# Tuning a minibinder against a bacterial PIN-domain protein

The starting design is an 84-residue minibinder that lays two helices across its target, a predicted nucleic acid-binding protein with a PIN domain.

Target sequence: MKILFDTNILVDALTEREPFAANASLLLAHVEKHHIQGYLAATTITTLSYLLSKYGSKPLAWQQLDIILQLFEISEINKFIIQQAHSLQAIDFEDAVLYCAAAHSGCHAIVTRNIKDFKTSPIPVYTPDELLVILAIK

Starting design: NESEREELREQLEAAERLSERFAESFREYMRVVRALRESAENEPDGSERLRRIRRRIREQWRAHSEFARANQRTIRLLRERLAQ

Backbone model:
């Protein structure tokens, strides 16, 4: 099962932000154990680099990014994907780019806390707890 | 020009691949919905949560059909431009 992770899921796990960190960390464990194939948009990587450097340090950011890049596949973002996302006129352009990239990568779903932000997604969108339920019923 | 036609061909191939990925995503969606239904039938105490999740996923999929139609329009337009 190929799952694109919203940036906030990674932030929740890496910063241990309660009440969200527990489910985020369980999902990362599923990626680590290869129960799911995790995907990140290229823009998520640059956002994580910025946040880890700003609120931690550059050496910590490089170490954490290395781990993330070993665990996750990267969903490509190209001109056609950007143009498609733009044509949707979504309220949140970053989210539209993310779910267009996920669809083009063949992701089966997206995991996010903000289901409402993904109403126009062409593939299913789960909350972390919903995805954990789905993984349990295999 | 030829550079523009090559860009249009690349876009058409990407849009056609996306259409195939929607067919794959639909098969996975059907598998998940079927599994949720079967689990709800076997777990009377937990069945309401599973039925709620199944309903939400089905509503999401219906709401997202517009993207697939837009992609089919894009394919038609690109084919027409390349035929000129």
């Amino acid at each position: 099962m190929k799952i694109l992770f919203d940036t906030n899921i990674l932030v929740d796990a890496l910063t241990e932000r309660e009440p969200f960190a527990a489910n985020a960390s369980l999902l990362l464990a599923h990626v680590e154990k290869h129960h799911i194939q995790g995907y990140l948009a290229a823009t998520t990587i640059t956002t994580l680099s910025y946040l880890l450097s700003k609120y931690g340090s550059k050496p910590l950011a490089w170490q954490q990014l290395d781990i993330i890049l070993q665990l996750f596949e990267i969903s490509e973002i190209n001109k056609f994907i950007i143009q498609q996302a733009h044509s949707l006129q979504a309220i949140d352009f970053e989210d539209a780019v993310l779910y267009c990239a996920a669809a083009h990568s063949g992701c089966h779903a997206i995991v996010t806390r903000n289901i409402k932000d993904f109403k126009t997604s062409p593939i299913p969108v789960y909350t972390p707890d919903e995805l954990l339920v789905i993984l349990a019923i295999k | 020009n030829e550079s523009e036609r090559e860009e249009l061909r690349e876009q058409l191939e990407a849009a056609e691949r996306l259409s195939e990925r929607f067919a794959e995503s639909f098969r996975e969606y059907m598998r998940v919905v079927r599994a949720l239904r079967e689990s709800a039938e076997n777990e009377p105490d937990g069945s309401e949560r599973l039925r709620r999740i199944r309903r939400r996923i089905r509503e999401q999929w219906r709401a997202h059909s517009e993207f697939a139609r837009a992609n089919q329009r894009t394919i038609r337009l690109l084919r027409e431009r390349l035929a000129q």

Helix 1 runs from target Phe80 past His104 to Ile137, while helix 2 covers the target's loop around Pro122. All structures and effects here are a structural model's predictions, plausible but untested. Each variant mutates the reference, the best binder so far.

## Arg21 to Asn

Q: Is Arg21 to Asn expected to enhance or reduce affinity?

A: It is expected to enhance it greatly. In helix 1, arginine hydrogen-bonds to the backbone of target His104; asparagine bonds to both Ala103 and His104 there. Binder Ser25 also gains a bond to target His108's backbone. A short amide probably fits these exposed backbone groups better. This variant becomes the reference.

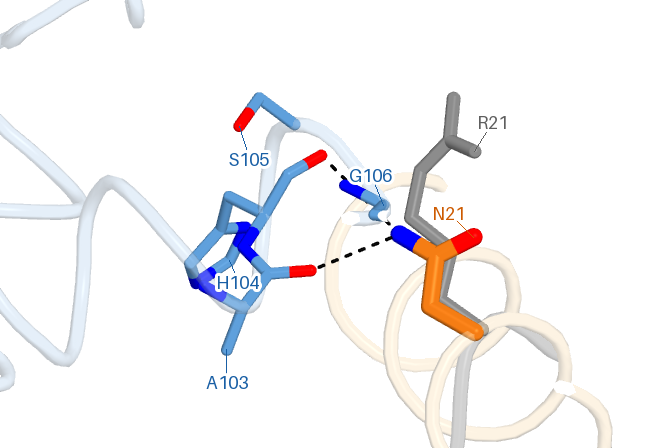
Arg21 to Asn beside target Ala103 to Gly106, with the old side chain gray, the new one orange and target residues blue. Only one of the repeated predictions is pictured each time, with dashes for its possible hydrogen bonds; the description keeps to bonds found in a majority of the models.

## Ser25 to Asp

Q: My colleague thinks Ser25 to Asp weakens predicted binding. Is that true?

A: Yes, considerably. Aspartate loses serine's bond to target His108 and only grazes the surface, while binder Asn21 loses its bond to His104. A carboxylate cannot donate a hydrogen bond and is costly to bury, which may explain the drop.

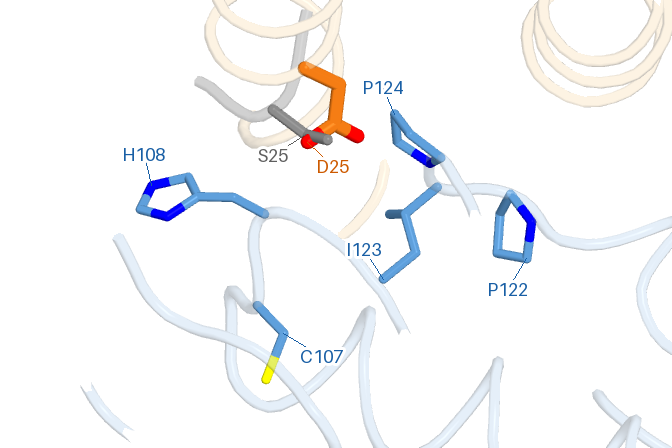
Ser25 to Asp near target Cys107, His108 and Ile123.

## Arg49 to Asp

Q: Would the Arg49 to Asp variant outcompete the reference?

A: Plausibly not; they look evenly matched in the model. Helix 2 loses its salt bridge to target Asp129, while binder Glu28 gains one to target Lys138. The original bridge seems dispensable, but the reference stays.

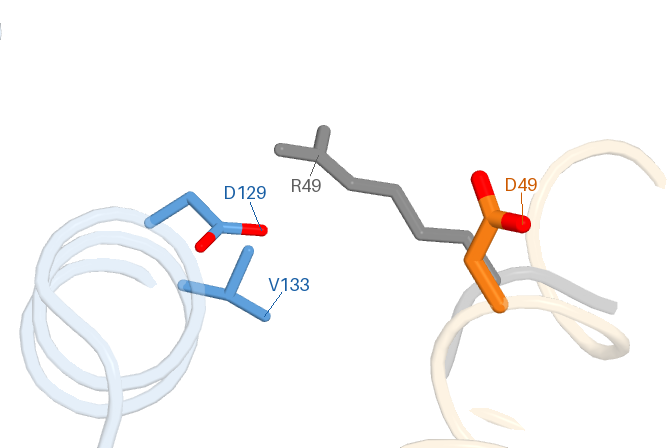
Arg49 to Asp near target Asp129 and Val133.

## Arg31 to Trp

Q: Should Arg31 to Trp raise or lower predicted affinity?

A: Neither. In helix 1, arginine merely brushes target Met1, whereas tryptophan rests against target Lys138. Extra contact at this edge apparently adds little, and the mutation is not kept.

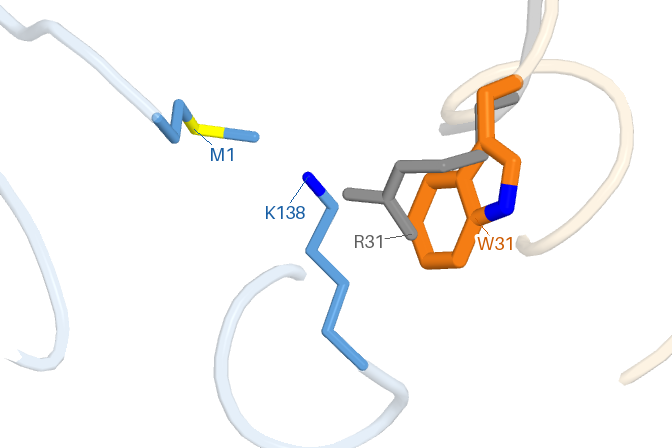
Arg31 to Trp near target Met1 and Lys138.

## Leu36 to Ala

Q: Is my colleague right to expect poorer binding from Leu36 to Ala?

A: Yes, predicted binding is far poorer. Leucine packs against target Ile137, which alanine scarcely reaches. The binder shifts, and its Leu18 leaves target Ala103 and His104. This hydrophobic contact probably anchors the end of helix 1.

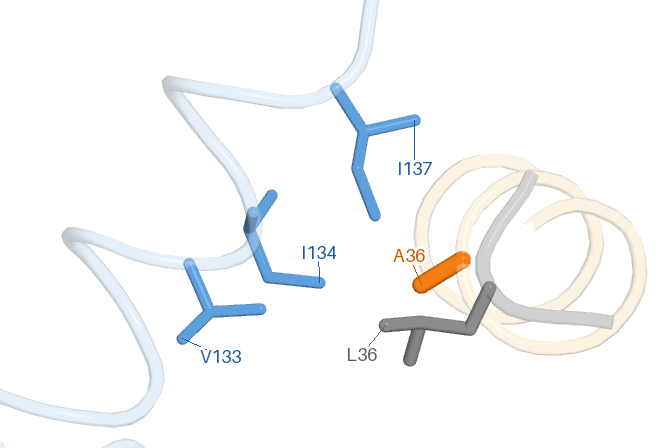
Leu36 to Ala facing target Val133, Ile134 and Ile137.

## Ala14 to Asp, Leu50 to Ala, Asn71 to Tyr

Q: Would a variant with Ala14 to Asp, Leu50 to Ala and Asn71 to Tyr outcompete the reference?

A: No, it is predicted to lose badly. Position 14 leaves target Phe80, and positions 50 and 71 in helix 2 lose their faint contacts. The binder shifts, breaking its Asn21 hydrogen bonds. No single mutation can be blamed.

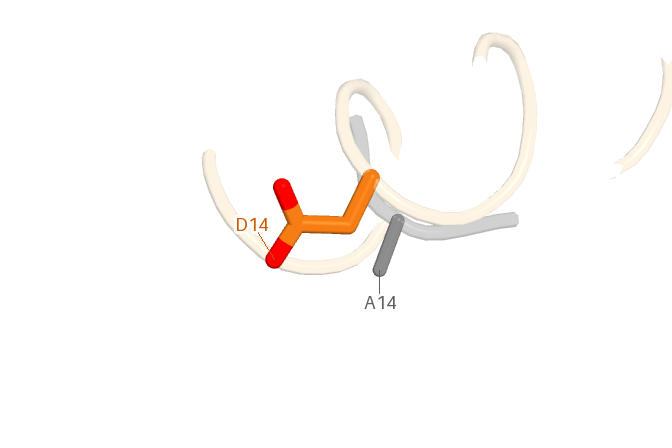
Ala14 to Asp, with the old binder laid onto the new pose and no target residue close enough to draw.

## Gln60 to Tyr

Q: Is Gln60 to Tyr expected to enhance or reduce affinity?

A: It is expected to enhance it. In helix 2, glutamine touches target Val125; tyrosine instead lies against Ile123 and Pro124. Binder Tyr29 also meets target Tyr126. A broad ring likely covers this nonpolar loop better. This variant becomes the reference.

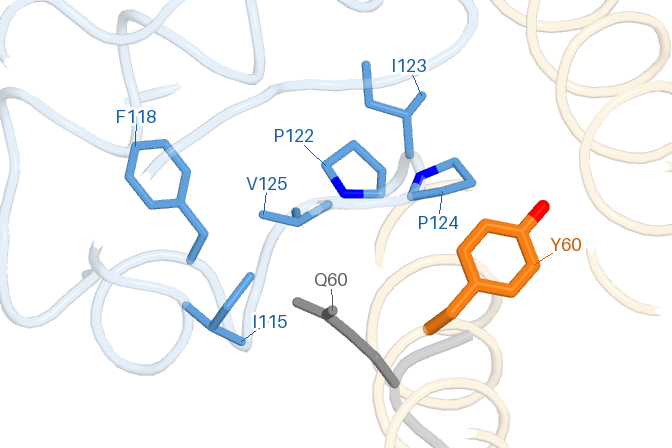
Gln60 to Tyr beside target Ile123, Pro124 and Val125.

## Ala14 to Asn

Q: My colleague suspects that Ala14 to Asn binds more poorly. Does the model agree?

A: Yes, it predicts a large loss. Asparagine still touches target Phe80, though binder Thr74 no longer does. These contacts explain little; perhaps a larger, polar group fits poorly against the ring.

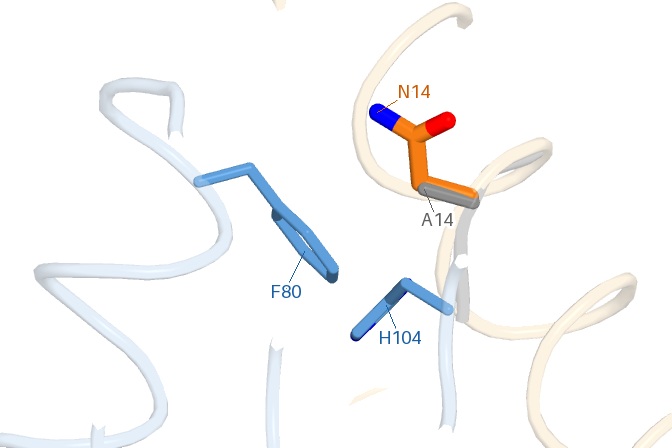
Ala14 to Asn near target Phe80 and His104.

## Ser25 to Asp, Ser39 to Ala, His64 to Asn

Q: Would Ser25 to Asp, Ser39 to Ala and His64 to Asn together beat the reference?

A: No, they are predicted to lose heavily, and the binder cannot be placed reliably. In the reference, both serines touch the target lightly, while His64 bonds to target Pro122's backbone. Asp25 could suffice to explain the loss, so the other mutations remain unjudged.

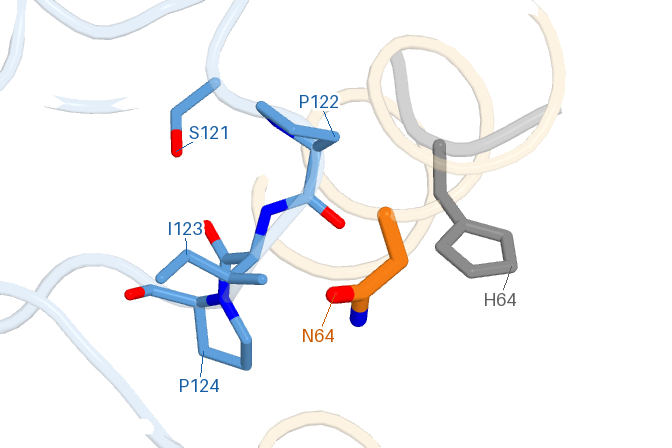
His64 to Asn near target Ser121 to Pro124, with the variant laid onto the earlier pose.

## Glu10 to Arg, Phe22 to Leu, Arg56 to Lys

Q: Should Glu10 to Arg, Phe22 to Leu and Arg56 to Lys raise or lower predicted affinity?

A: They should raise it. Position 10 stays clear of the target, and leucine inherits phenylalanine's contact with target Pro122. Lysine keeps the salt bridge to target Glu130 but drops arginine's contacts with Ile115 and Val125. The contacts do not explain the gain or single out a mutation. All three enter the reference.

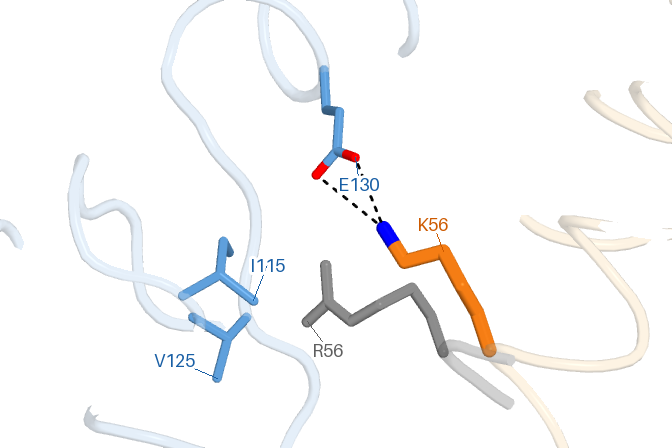
Arg56 to Lys near target Ile115, Val125 and Glu130.

## Ala14 to Asn, Ser25 to Asp, Ala63 to Ile

Q: Do Ala14 to Asn, Ser25 to Asp and Ala63 to Ile weaken predicted binding, as my colleague believes?

A: Yes, greatly. Asn14 now reaches target His104 as well as Phe80, Asp25 forfeits the bond to target His108, and position 63 stays against target Thr120. The first two mutations each fare poorly alone, so isoleucine's effect is unclear.

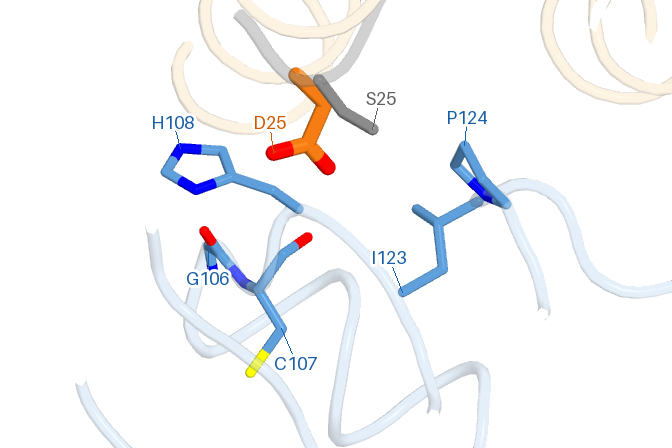
Ser25 to Asp near target Gly106, Cys107 and His108.

## Ala14 to Asn

Q: Would Ala14 to Asn alone outcompete the present reference?

A: No, it is predicted to fall far behind. Alanine sits against target Phe80, but with asparagine the model settles on no trustworthy arrangement. This again suggests a snug, nonpolar site.

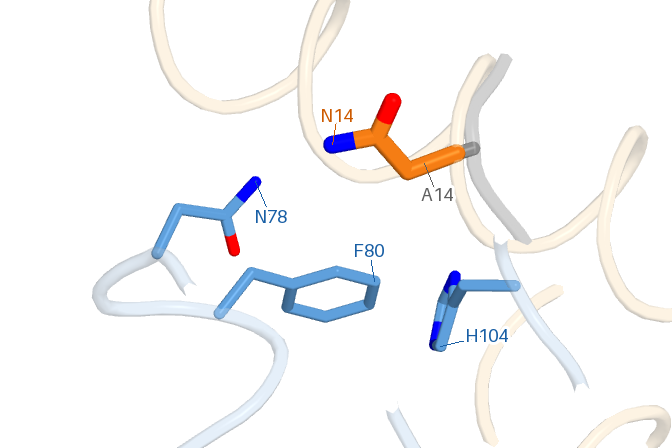
Ala14 to Asn near target Asn78, Phe80 and His104, with the variant laid onto the earlier pose.

## Gln11 to Ile, Ala14 to Tyr, Leu18 to Thr

Q: Are Gln11 to Ile, Ala14 to Tyr and Leu18 to Thr expected to enhance or reduce affinity?

A: They are expected to reduce it sharply, leaving the binder's placement uncertain. The original residues cover target Phe80, Ala103 and His104. Tyrosine may crowd this patch, or threonine may underfill it; the variant cannot separate these possibilities.

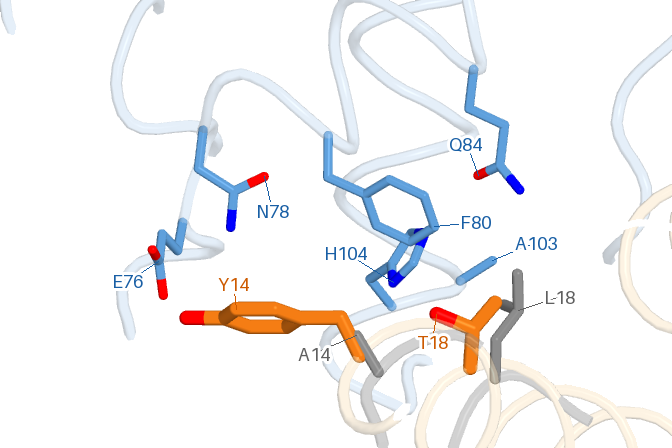
Leu18 to Thr and Ala14 to Tyr near target Phe80, Ala103 and His104, with the variant laid onto the earlier pose.

## Leu22 to Ile, Lys56 to Trp, Phe67 to Ser

Q: My colleague expects poorer binding from Leu22 to Ile, Lys56 to Trp and Phe67 to Ser. What is your opinion?

A: The prediction agrees, by a wide margin. Isoleucine stays on target Pro122, but tryptophan trades the salt bridge with target Glu130 for packing on Ile123 and Pro124. Serine keeps target Pro122 while losing Leu88 and Cys100. Either loss could matter.

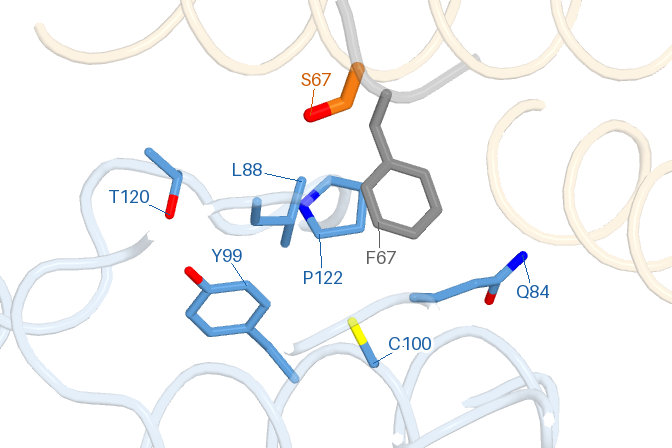
Phe67 to Ser facing target Leu88, Cys100 and Pro122.

## Gln11 to Asp

Q: Would the Gln11 to Asp variant outcompete the reference?

A: No, the model puts it far behind. Both side chains touch target Phe80, so the contacts offer no explanation. A negative charge may sit poorly beside the aromatic ring.

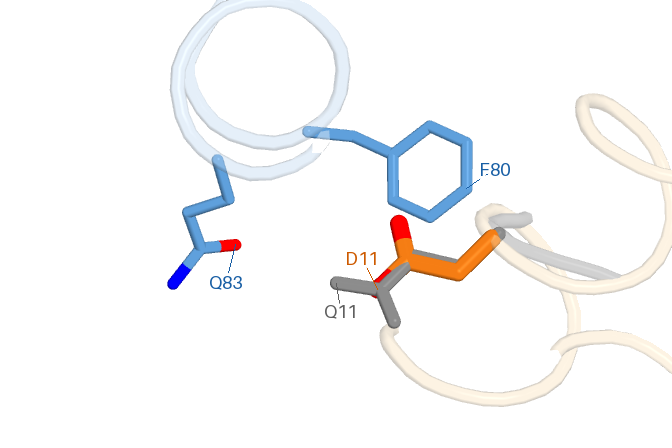
Gln11 to Asp near target Phe80 and Gln83.

## Ser25 to Asp

Q: On the present reference, should Ser25 to Asp raise or lower predicted affinity?

A: It should lower it, though less sharply than before. The bond to target His108 disappears again, and binder Leu22 and His64 lose their hold on target Pro122. The charged group probably disturbs neighboring contacts too.

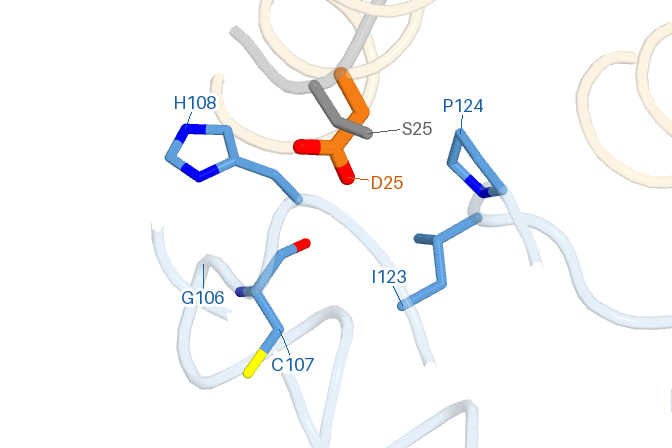
Ser25 to Asp near target Gly106, His108 and Ile123.

## What this target wants from a binder

The best design carries Glu10 to Arg, Arg21 to Asn, Phe22 to Leu, Arg56 to Lys and Gln60 to Tyr. It is confidently placed and predicted to bind far better than the starting design.

Final design: NESEREELRRQLEAAERLSENLAESFREYMRVVRALRESAENEPDGSERLRRIRRKIREYWRAHSEFARANQRTIRLLRERLAQ

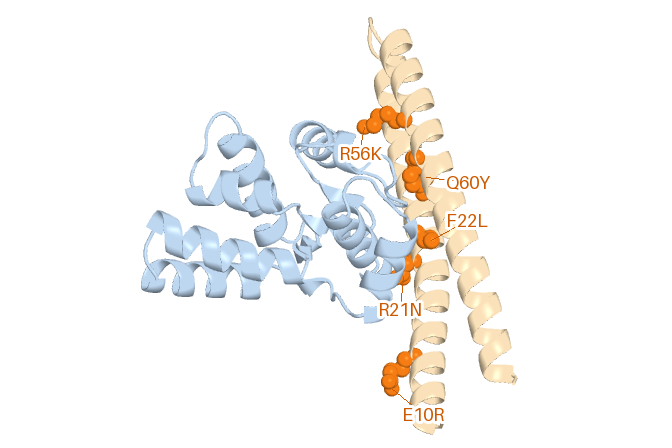
The final complex, with the target pale blue, the binder pale orange and the changed side chains as orange spheres.

Along binder helix 1, the predictions favor neutral Gln11 and small Ala14 against target Phe80. They favor short hydrogen-bonding side chains, Asn21 and Ser25, along the target backbone from Ala103 to His108, and hydrophobic Leu36 near target Ile134 and Ile137.

In helix 2, they favor aromatic Tyr60 over target Ile123 and Pro124. Binder Leu18, Leu22, Lys56, His64 and Phe67 also carry the modelled interface, but are never tested singly. Positions 31 and 49 seem tolerant.

The predictions argue against aspartate at 11 or 25, a larger polar residue at 14, and trimming Leu36 to alanine.